Designing a minibinder against an Actinomycetes ferredoxin

A methionine on a helix is the most distinctive residue of this site on the target, a ferredoxin from Actinomycetes. Near it lie a loop bearing an isoleucine and two serines, and an acidic helix that leads into a proline.

Target sequence: MSDTQWRLEVDRHLCISSGMCVGIAPDHFELEGDGSHATADVVDQDEAVVDAAESCPVEAIRVLSAASGDLVAPAD

Starting sequence of the 86-residue minibinder: SPPRMTLAEKVYMQIEFVLGAAAEEGGEHTRELAERMLRIADERGKKGMSRRNMIELLRELIEEIKDEPELEGVRSILEALLQVLQ

Predicted structure:
Amino acid sequence: MSDTQWRLEVDRHLCISSGMCVGIAPDHFELEGDGSHATADVVDQDEAVVDAAESCPVEAIRVLSAASGDLVAPAD
Amino acid sequence: SPPRMTLAEKVYMQIEFVLGAAAEEGGEHTRELAERMLRIADERGKKGMSRRNMIELLRELIEEIKDEPELEGVRSILEALLQVLQ
Repeated sequence: MSDTQWRLEVDRHLCISSGMCVGIAPDHFELEGDGSHATADVVDQDEAVVDAAESCPVEAIRVLSAASGDLVAPAD
Repeated sequence: SPPRMTLAEKVYMQIEFVLGAAAEEGGEHTRELAERMLRIADERGKKGMSRRNMIELLRELIEEIKDEPELEGVRSILEALLQVLQ
């Protein structure tokens, strides 16, 4: 069996609070008064979180492999 | 790795998202204004999503709502996006 979970990290200092990550991945992000937050730190793999991370112009969202710690998104 | 969106393309997506949300949440005046702003964004997007075009788009959109207190949140986001590109 393989570990298929991801860890989510959100840098509130970079966040512009547009709400797009919540619109893309409403199960995984919520807006608070000073930025976006992950609702859970470790999640089952869901392409929506990659899409949210890839759409952020300031790269405030990082998606990491829970097993290896390798960066999954954003790429490059 | 495969090519990813450019910074300007990410900014364009954010502009359309925030204006779409304003159009859905606002009253009649705000909806009409946000829809007009979306049309402006669409026309500029057809000309290309270069850094310069997005800076010019942002400046135009910010001017459209400079005297609209109900869109202060939108203006703040647009100004932050402009800062990202400058």

Every structure here, and every gain, loss or tie, is a computed estimate rather than a measurement. Each mutant is made from and compared with the parent, the best design so far. Residues belong to the binder unless identified as the target's.

In helix 1, Phe17 lies against target Gly19, Met20 and Gly23, while loop residue Pro2 has no steady partner. Would dropping P2H/F17L from the panel mean missing a better binder?

Prediction: No, drop it; binding declines sharply. The mutant cannot be placed reliably on the target. Leucine may cover the flat, glycine-rich surface less well than a ring, though P2H could also contribute.

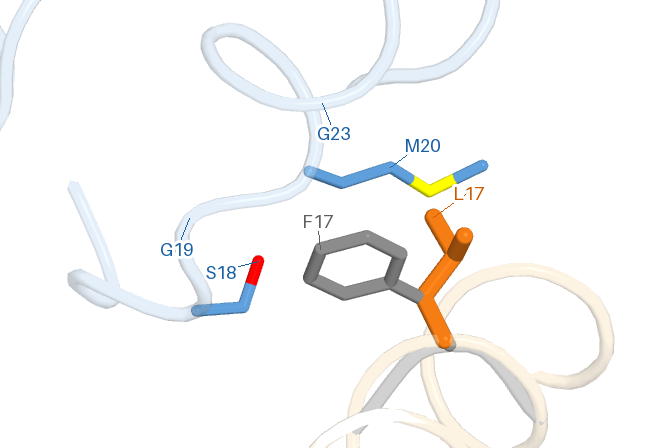
F17L is laid onto the parent's pose near target Gly19, Met20 and Gly23, with the old side chain gray, the new one orange and target residues blue. In every panel, a dashed line is a polar contact in that particular model; the discussion ignores those that don't recur across predictions.

Gln14 in helix 1 hydrogen-bonds to target Ser18 and touches target Met20 and Pro57. Arg4 grazes the target's tail, while Pro3 and Gln83 make no lasting contact. Does P3R/R4Y/Q14N/Q83A reduce binding?

Prediction: No, it increases it, and this mutant becomes the parent. Asn14 keeps glutamine's contacts and adds a hydrogen bond to the backbone of target Ser55. Arg3 reaches target Glu54, and Pro2 settles against the same acidic helix as Met5 leaves it. The shorter amide and the relocated positive charge may both help.

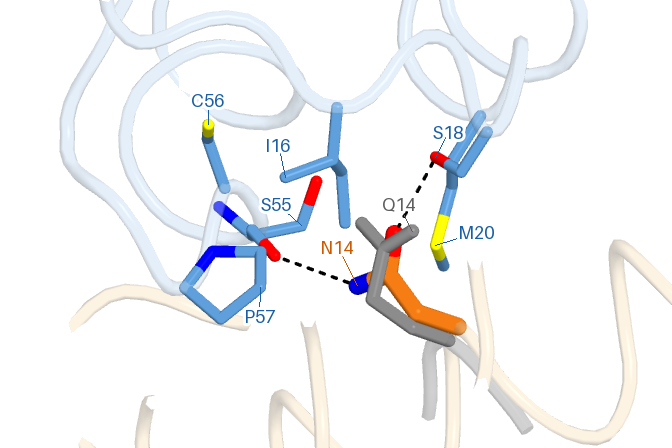
Q14N is shown with target Ser18, Met20, Ser55 and Pro57.

Pro2 now meets target Asp51, Glu54 and Ser55. Leu7 and Lys10 in helix 1 touch target Pro57, and Ala80 in helix 4 touches target Ile16. Should P2L/L7Y/K10W/A80F go into affinity maturation?

Prediction: No; it seems to undermine binding severely. No dependable complex emerges, perhaps because the larger side chains crowd the interface.

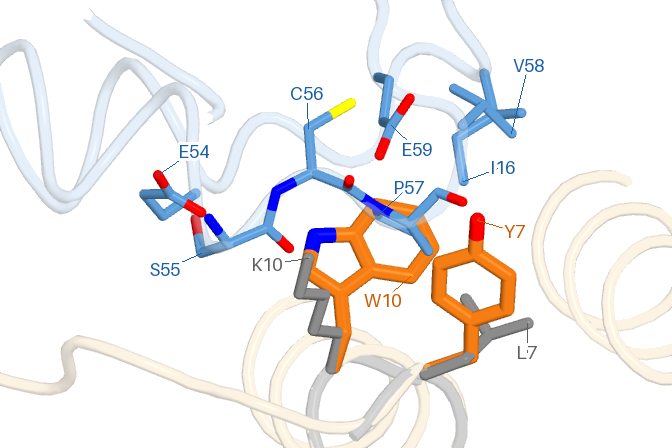
K10W and L7Y are overlaid on the parent's pose near target Glu54, Ser55 and Pro57.

Asn14 hydrogen-bonds to target Ser18 and Ser55, Arg3 touches target Glu54, Val84 skims target Pro57 and Val58, and Ile40 has no partner. Up, down or flat: how does R3S/N14H/I40R/V84A affect binding?

Prediction: Far down. The binding arrangement is uncertain, but a histidine ring may be unable to reproduce the small amide's hydrogen bonds.

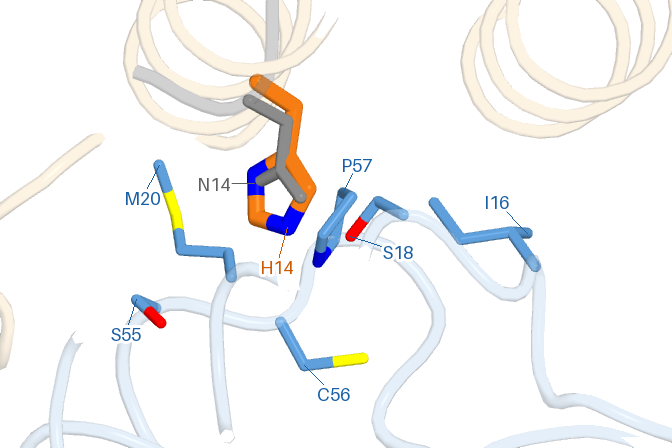
N14H is shown among target Ser18, Met20, Ser55 and Pro57.

Ile77 in helix 4 rests on target Ser17 and Ser18, and Pro2 on the target's acidic helix. Would leaving out P2F/I77T mean missing a better binder?

Prediction: No, it binds about the same, so the parent stays. Phe2 reaches further, to target Met20 and Ile24, and Thr77 hydrogen-bonds to the backbone of target Ile16. Lys10 loses its packing against target Ser55 and Pro57, possibly offsetting these gains.

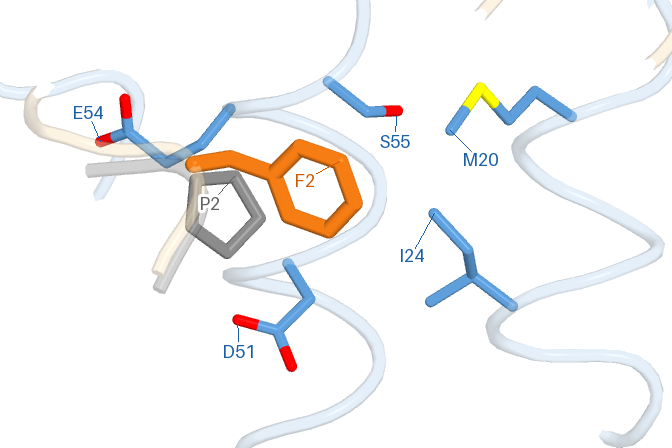
P2F is shown with target Met20, Ile24, Asp51, Glu54 and Ser55.

Pro2 and Ile77 have the same partners as before. In helix 4, Ala80 touches target Ile16, and Gly73 makes no steady contact. Does P2F/G73Q/I77T/A80G reduce binding?

Prediction: No, it increases it, and all four substitutions carry forward. Thr77 hydrogen-bonds to the backbone of target Ile16 and Ser17, Gln73 and Gly80 brush that loop, and Val84 meets target Val58. Comparison with the previous mutant points to G73Q, A80G or both. Removing alanine's methyl group may let helix 4 sit closer.

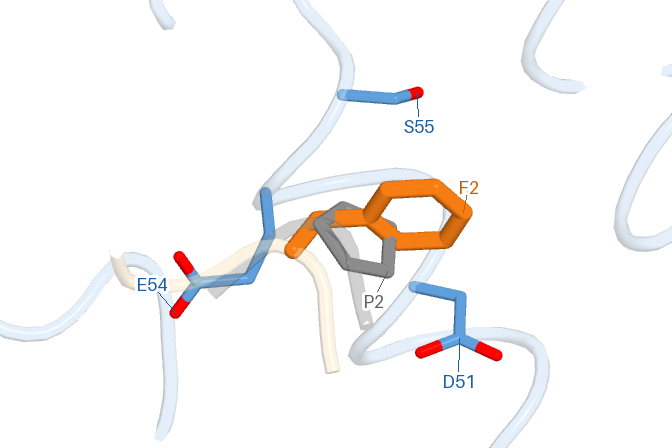
P2F is shown beside target Asp51, Glu54 and Ser55.

Lys10 hydrogen-bonds to the backbone of target Glu54, and Phe17 covers the target's glycine-rich patch. Phe2 touches target Asp51 and Glu54, and Arg3 target Ala75. Should F2H/R3N/K10Y/F17V enter affinity maturation?

Prediction: No; it seems to weaken binding greatly. No clear docking results. Valine is probably too short to cover the patch, though any of the substitutions could share the blame.

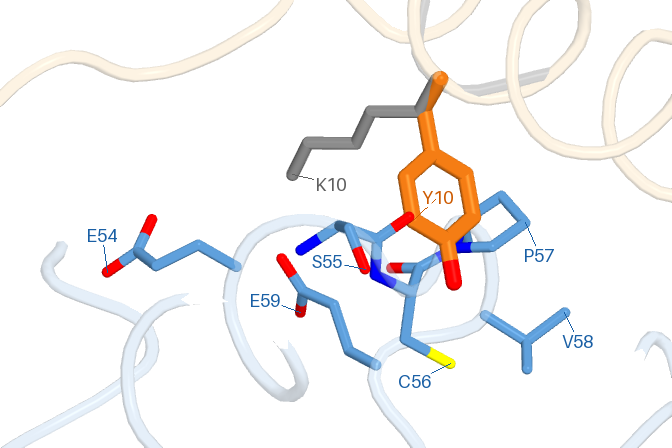
K10Y is overlaid on the parent's pose near target Glu54, Pro57 and Glu59.

Phe17 sits over target Gly19, Met20 and Gly23, and Leu81 in helix 4 touches target Ile16 and Pro57. Up, down or flat: what does F17Y/L81F do to binding?

Prediction: Far up, making this the new parent. Tyr17 keeps the same partners, while Phe81 spans target Ile16, Ser18 and Pro57. Val18 also meets target Ser18, though Thr77 loses its bond to target Ser17. The ring at 81 plausibly fills the space between the target's loops better, and tyrosine may contribute too.

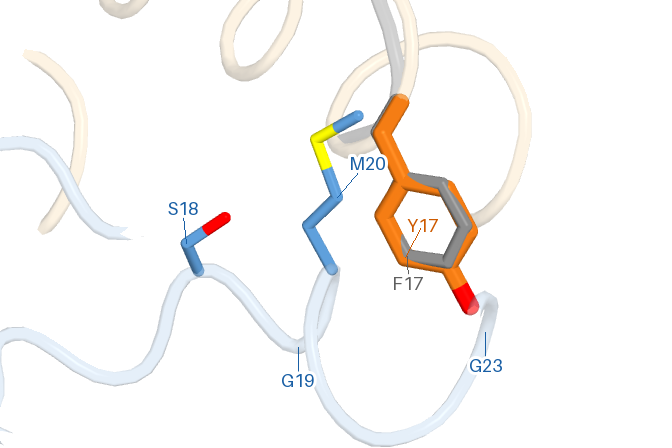
F17Y is shown with target Ser18, Gly19, Met20 and Gly23.

Phe81 bridges those loops, Gly80 grazes target Ile16, and Asp42 and Met49 lie outside the interface. Would discarding D42E/M49V/G80A/F81L mean missing a better binder?

Prediction: No; binding declines steeply. Leu81 and Ala80 touch only target Ile16, and Val84 loses target Val58. Tyr17 is still present, which suggests that it cannot sustain the gain alone.

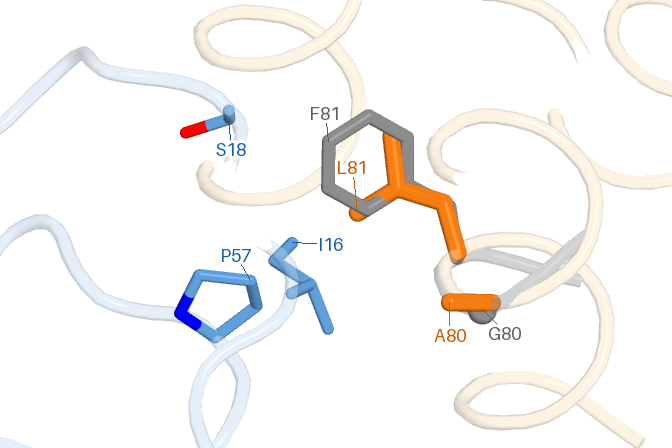
F81L and G80A are shown with target Ile16, Ser18 and Pro57.

Met13 in helix 1 touches target Met20, Asn14 and Phe81 both engage target Ser18 and Pro57, and Gln73 skims target Ile16 and Ser17. Does M13L/N14W/Q73Y/F81I reduce binding?

Prediction: Yes, drastically. The mutant finds no convincing position, and tryptophan is probably too large for the space asparagine occupies.

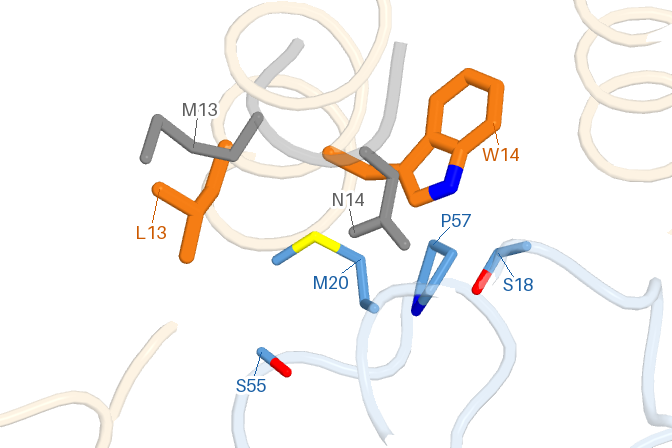
N14W and M13L are shown with target Ser18, Met20, Ser55 and Pro57.

Lys10 bonds to the backbone of target Glu54, and Phe81 contacts target Ile16, Ser18 and Pro57. Should K10M/F81V go into affinity maturation?

Prediction: No; it seems to undermine binding badly. No reliable complex is available to inspect, but methionine's side chain cannot donate lysine's hydrogen bond, and valine lacks phenylalanine's reach.

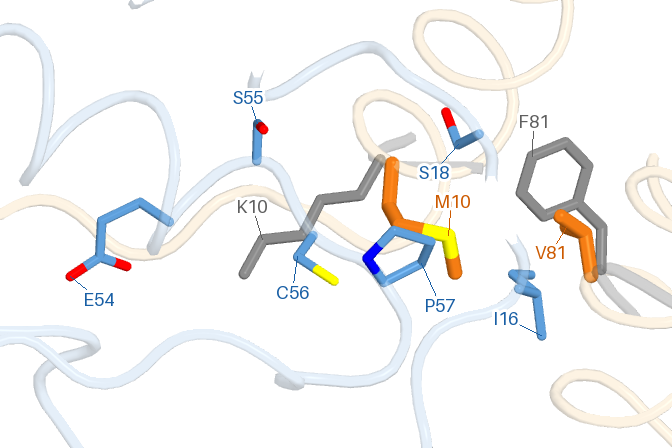
K10M and F81V are overlaid on the parent's pose near target Ile16, Ser18, Glu54 and Pro57.

Leu7, Asn14 and Phe81 surround target Pro57, while Tyr17 covers the target's glycines. Up, down or flat: how does L7P/N14S/Y17D/F81M affect binding?

Prediction: Far down, with no trustworthy placement. Proline may disturb helix 1, and aspartate would put a charge against a largely nonpolar patch.

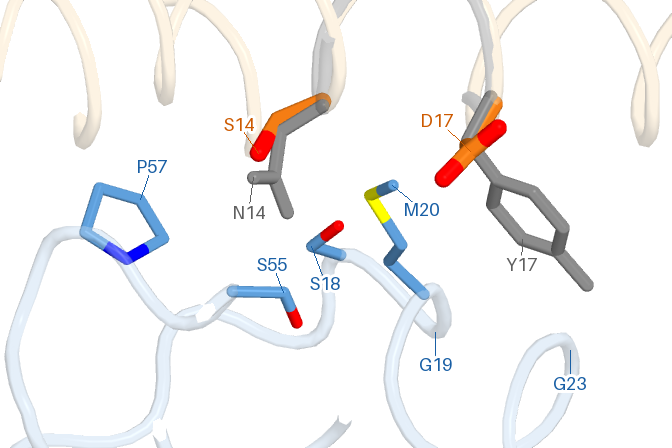
N14S and Y17D are overlaid on the parent's pose near target Ser18, Met20, Gly23 and Ser55.

Gly45 in helix 2 has no target partner, whereas Phe81 touches target Ile16, Ser18 and Pro57. Would dropping G45M/F81L mean missing a better binder?

Prediction: No, drop it; binding falls sharply. Leu81 retains target Ile16 and Pro57 but misses target Ser18. This is the clearest sign that the ring matters, although G45M could affect the binder's fold.

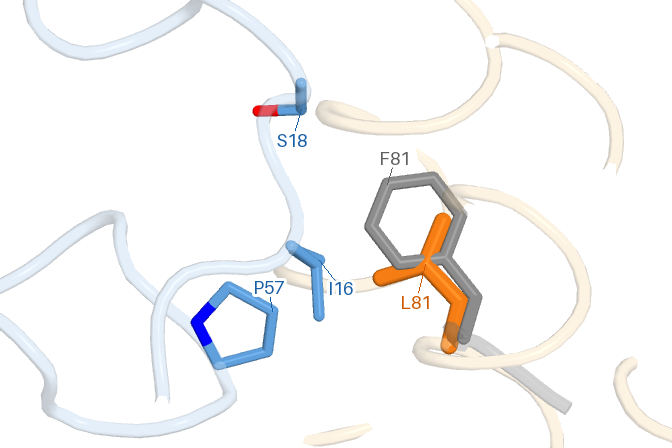
F81L is shown with target Ile16, Ser18 and Pro57.

Phe2 now lies across target Met20, Ile24 and the acidic helix. Met13 and Tyr17 also touch target Met20, and Val18 meets target Ser18. Does F2K/M13V/Y17I/V18E reduce binding?

Prediction: Yes, greatly. The complex is poorly defined, possibly because much of the nonpolar cover around target Met20 is removed at once.

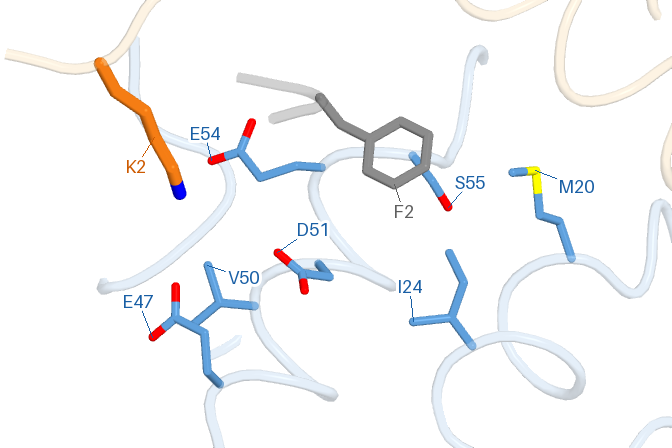
F2K is overlaid on the parent's pose near target Met20, Ile24, Asp51 and Glu54.

Met13 leans on target Met20, and Thr77 hydrogen-bonds to the backbone of target Ile16. Should M13S/T77L enter affinity maturation?

Prediction: No; it seems to weaken binding severely. Ser13 scarcely reaches target Met20, and Leu77 rests along target Ile16, Ser17 and Ser18 without the hydrogen bond. These losses apparently outweigh a new bond from Tyr17 to the backbone of target Gly19.

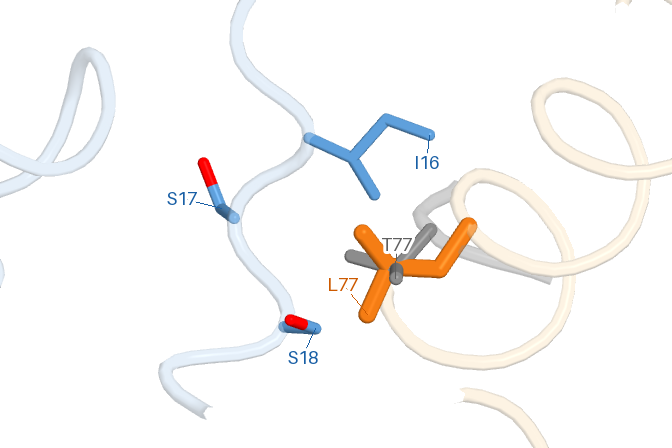
T77L is shown with target Ile16, Ser17 and Ser18.

Arg3 touches target Glu54 and Ala75, Met13 and Tyr17 flank target Met20, and Val84 meets target Val58. Up, down or flat: what does R3K/M13Y/Y17H/V84M do to binding?

Prediction: Far down. The mutant has no settled orientation, so the cause is unclear. Histidine may be too small or too polar to replace tyrosine.

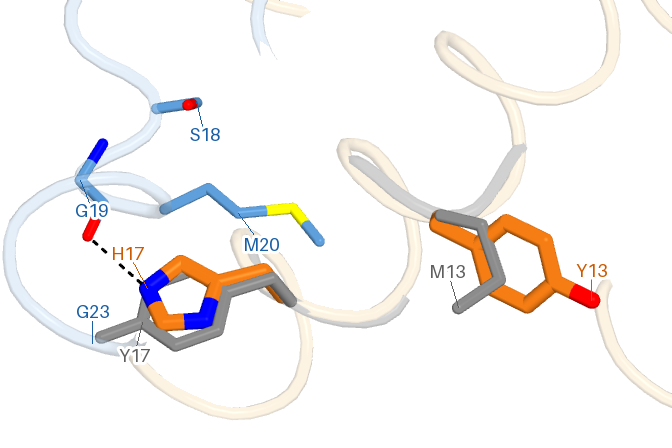
Y17H and M13Y are shown with target Gly19, Met20 and Gly23.

Tyr17 covers target Gly19, Met20 and Gly23, and Arg3 lies against target Glu54 and Ala75. Would omitting R3Y/Y17T mean missing a better binder?

Prediction: No; binding declines steeply, and no credible complex forms. Threonine probably leaves the patch exposed, and losing a positive charge near target Glu54 may add to the cost.

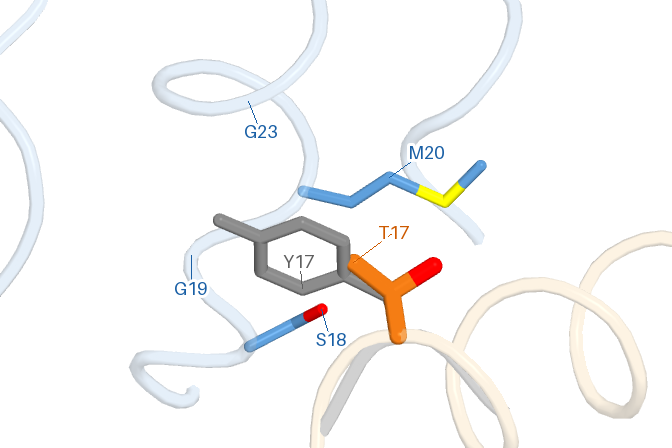
Y17T is overlaid on the parent's pose near target Gly19, Met20 and Gly23.

Asn14 bonds to target Ser18 and Ser55, and Thr77 to target Ile16, which Gly80 brushes. Glu32 in helix 2 has no partner. Does N14Q/E32R/T77I/G80A reduce binding?

Prediction: Yes, greatly. Gln14 keeps asparagine's hydrogen bonds, but Ile77 cannot make threonine's. Ala80 presses on target Ile16, while Phe81 loses target Ser18 and Val84 loses target Val58, suggesting that helix 4 sits less snugly.

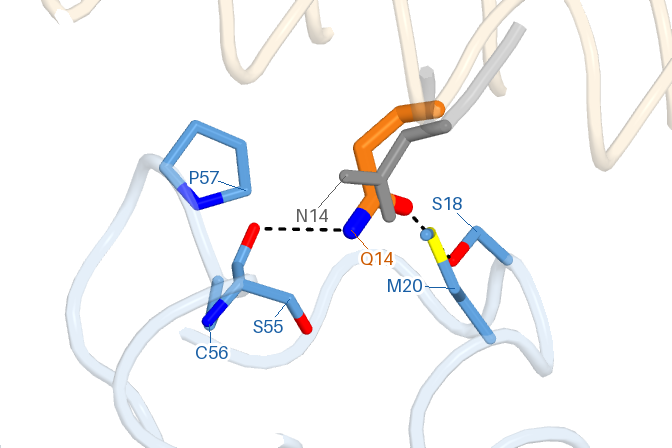
N14Q is shown with target Ser18, Met20, Ser55 and Pro57.

The best design overall is the F17Y/L81F mutant, predicted to bind far better than the start, with a confidently modelled interface. It also inherits P2F, P3R, R4Y, Q14N, G73Q, I77T, A80G and Q83A.

Final sequence: SFRYMTLAEKVYMNIEYVLGAAAEEGGEHTRELAERMLRIADERGKKGMSRRNMIELLRELIEEIKDEPELEQVRSTLEGFLAVLQ

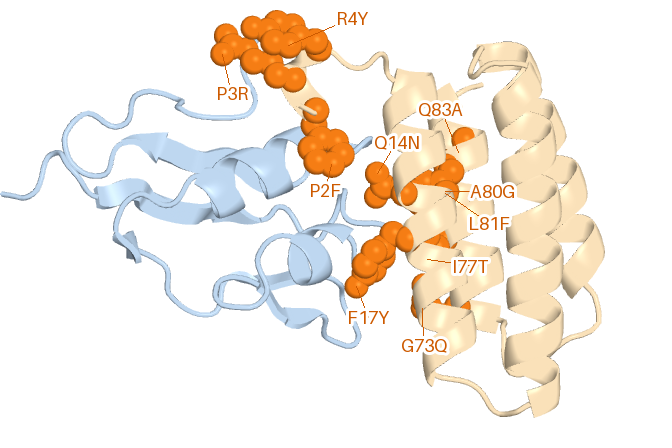
The final complex shows the target in pale blue and the binder in pale orange, with side chains that differ from the start as orange spheres.

The predictions favor an interface carried by helices 1 and 4. The best-supported preference is phenylalanine at 81, spanning target Ile16, Ser18 and Pro57. Position 17 appears to need phenylalanine or tyrosine over the target's glycines, and position 14 an amide that hydrogen-bonds to target Ser18 and the Ser55 backbone. Thr77 offers a hydroxyl to the backbone of target Ile16, with Gly80 leaving room beside it. Met13 and Phe2 give target Met20 nonpolar cover, while Lys10 and Arg3 place positive side chains by target Glu54.

The predictions disfavor smaller side chains at 17 or 81, rings at 10 or 14, and stripping the cover from target Met20. Because the substitutions all come in groups, each of these preferences remains an inference.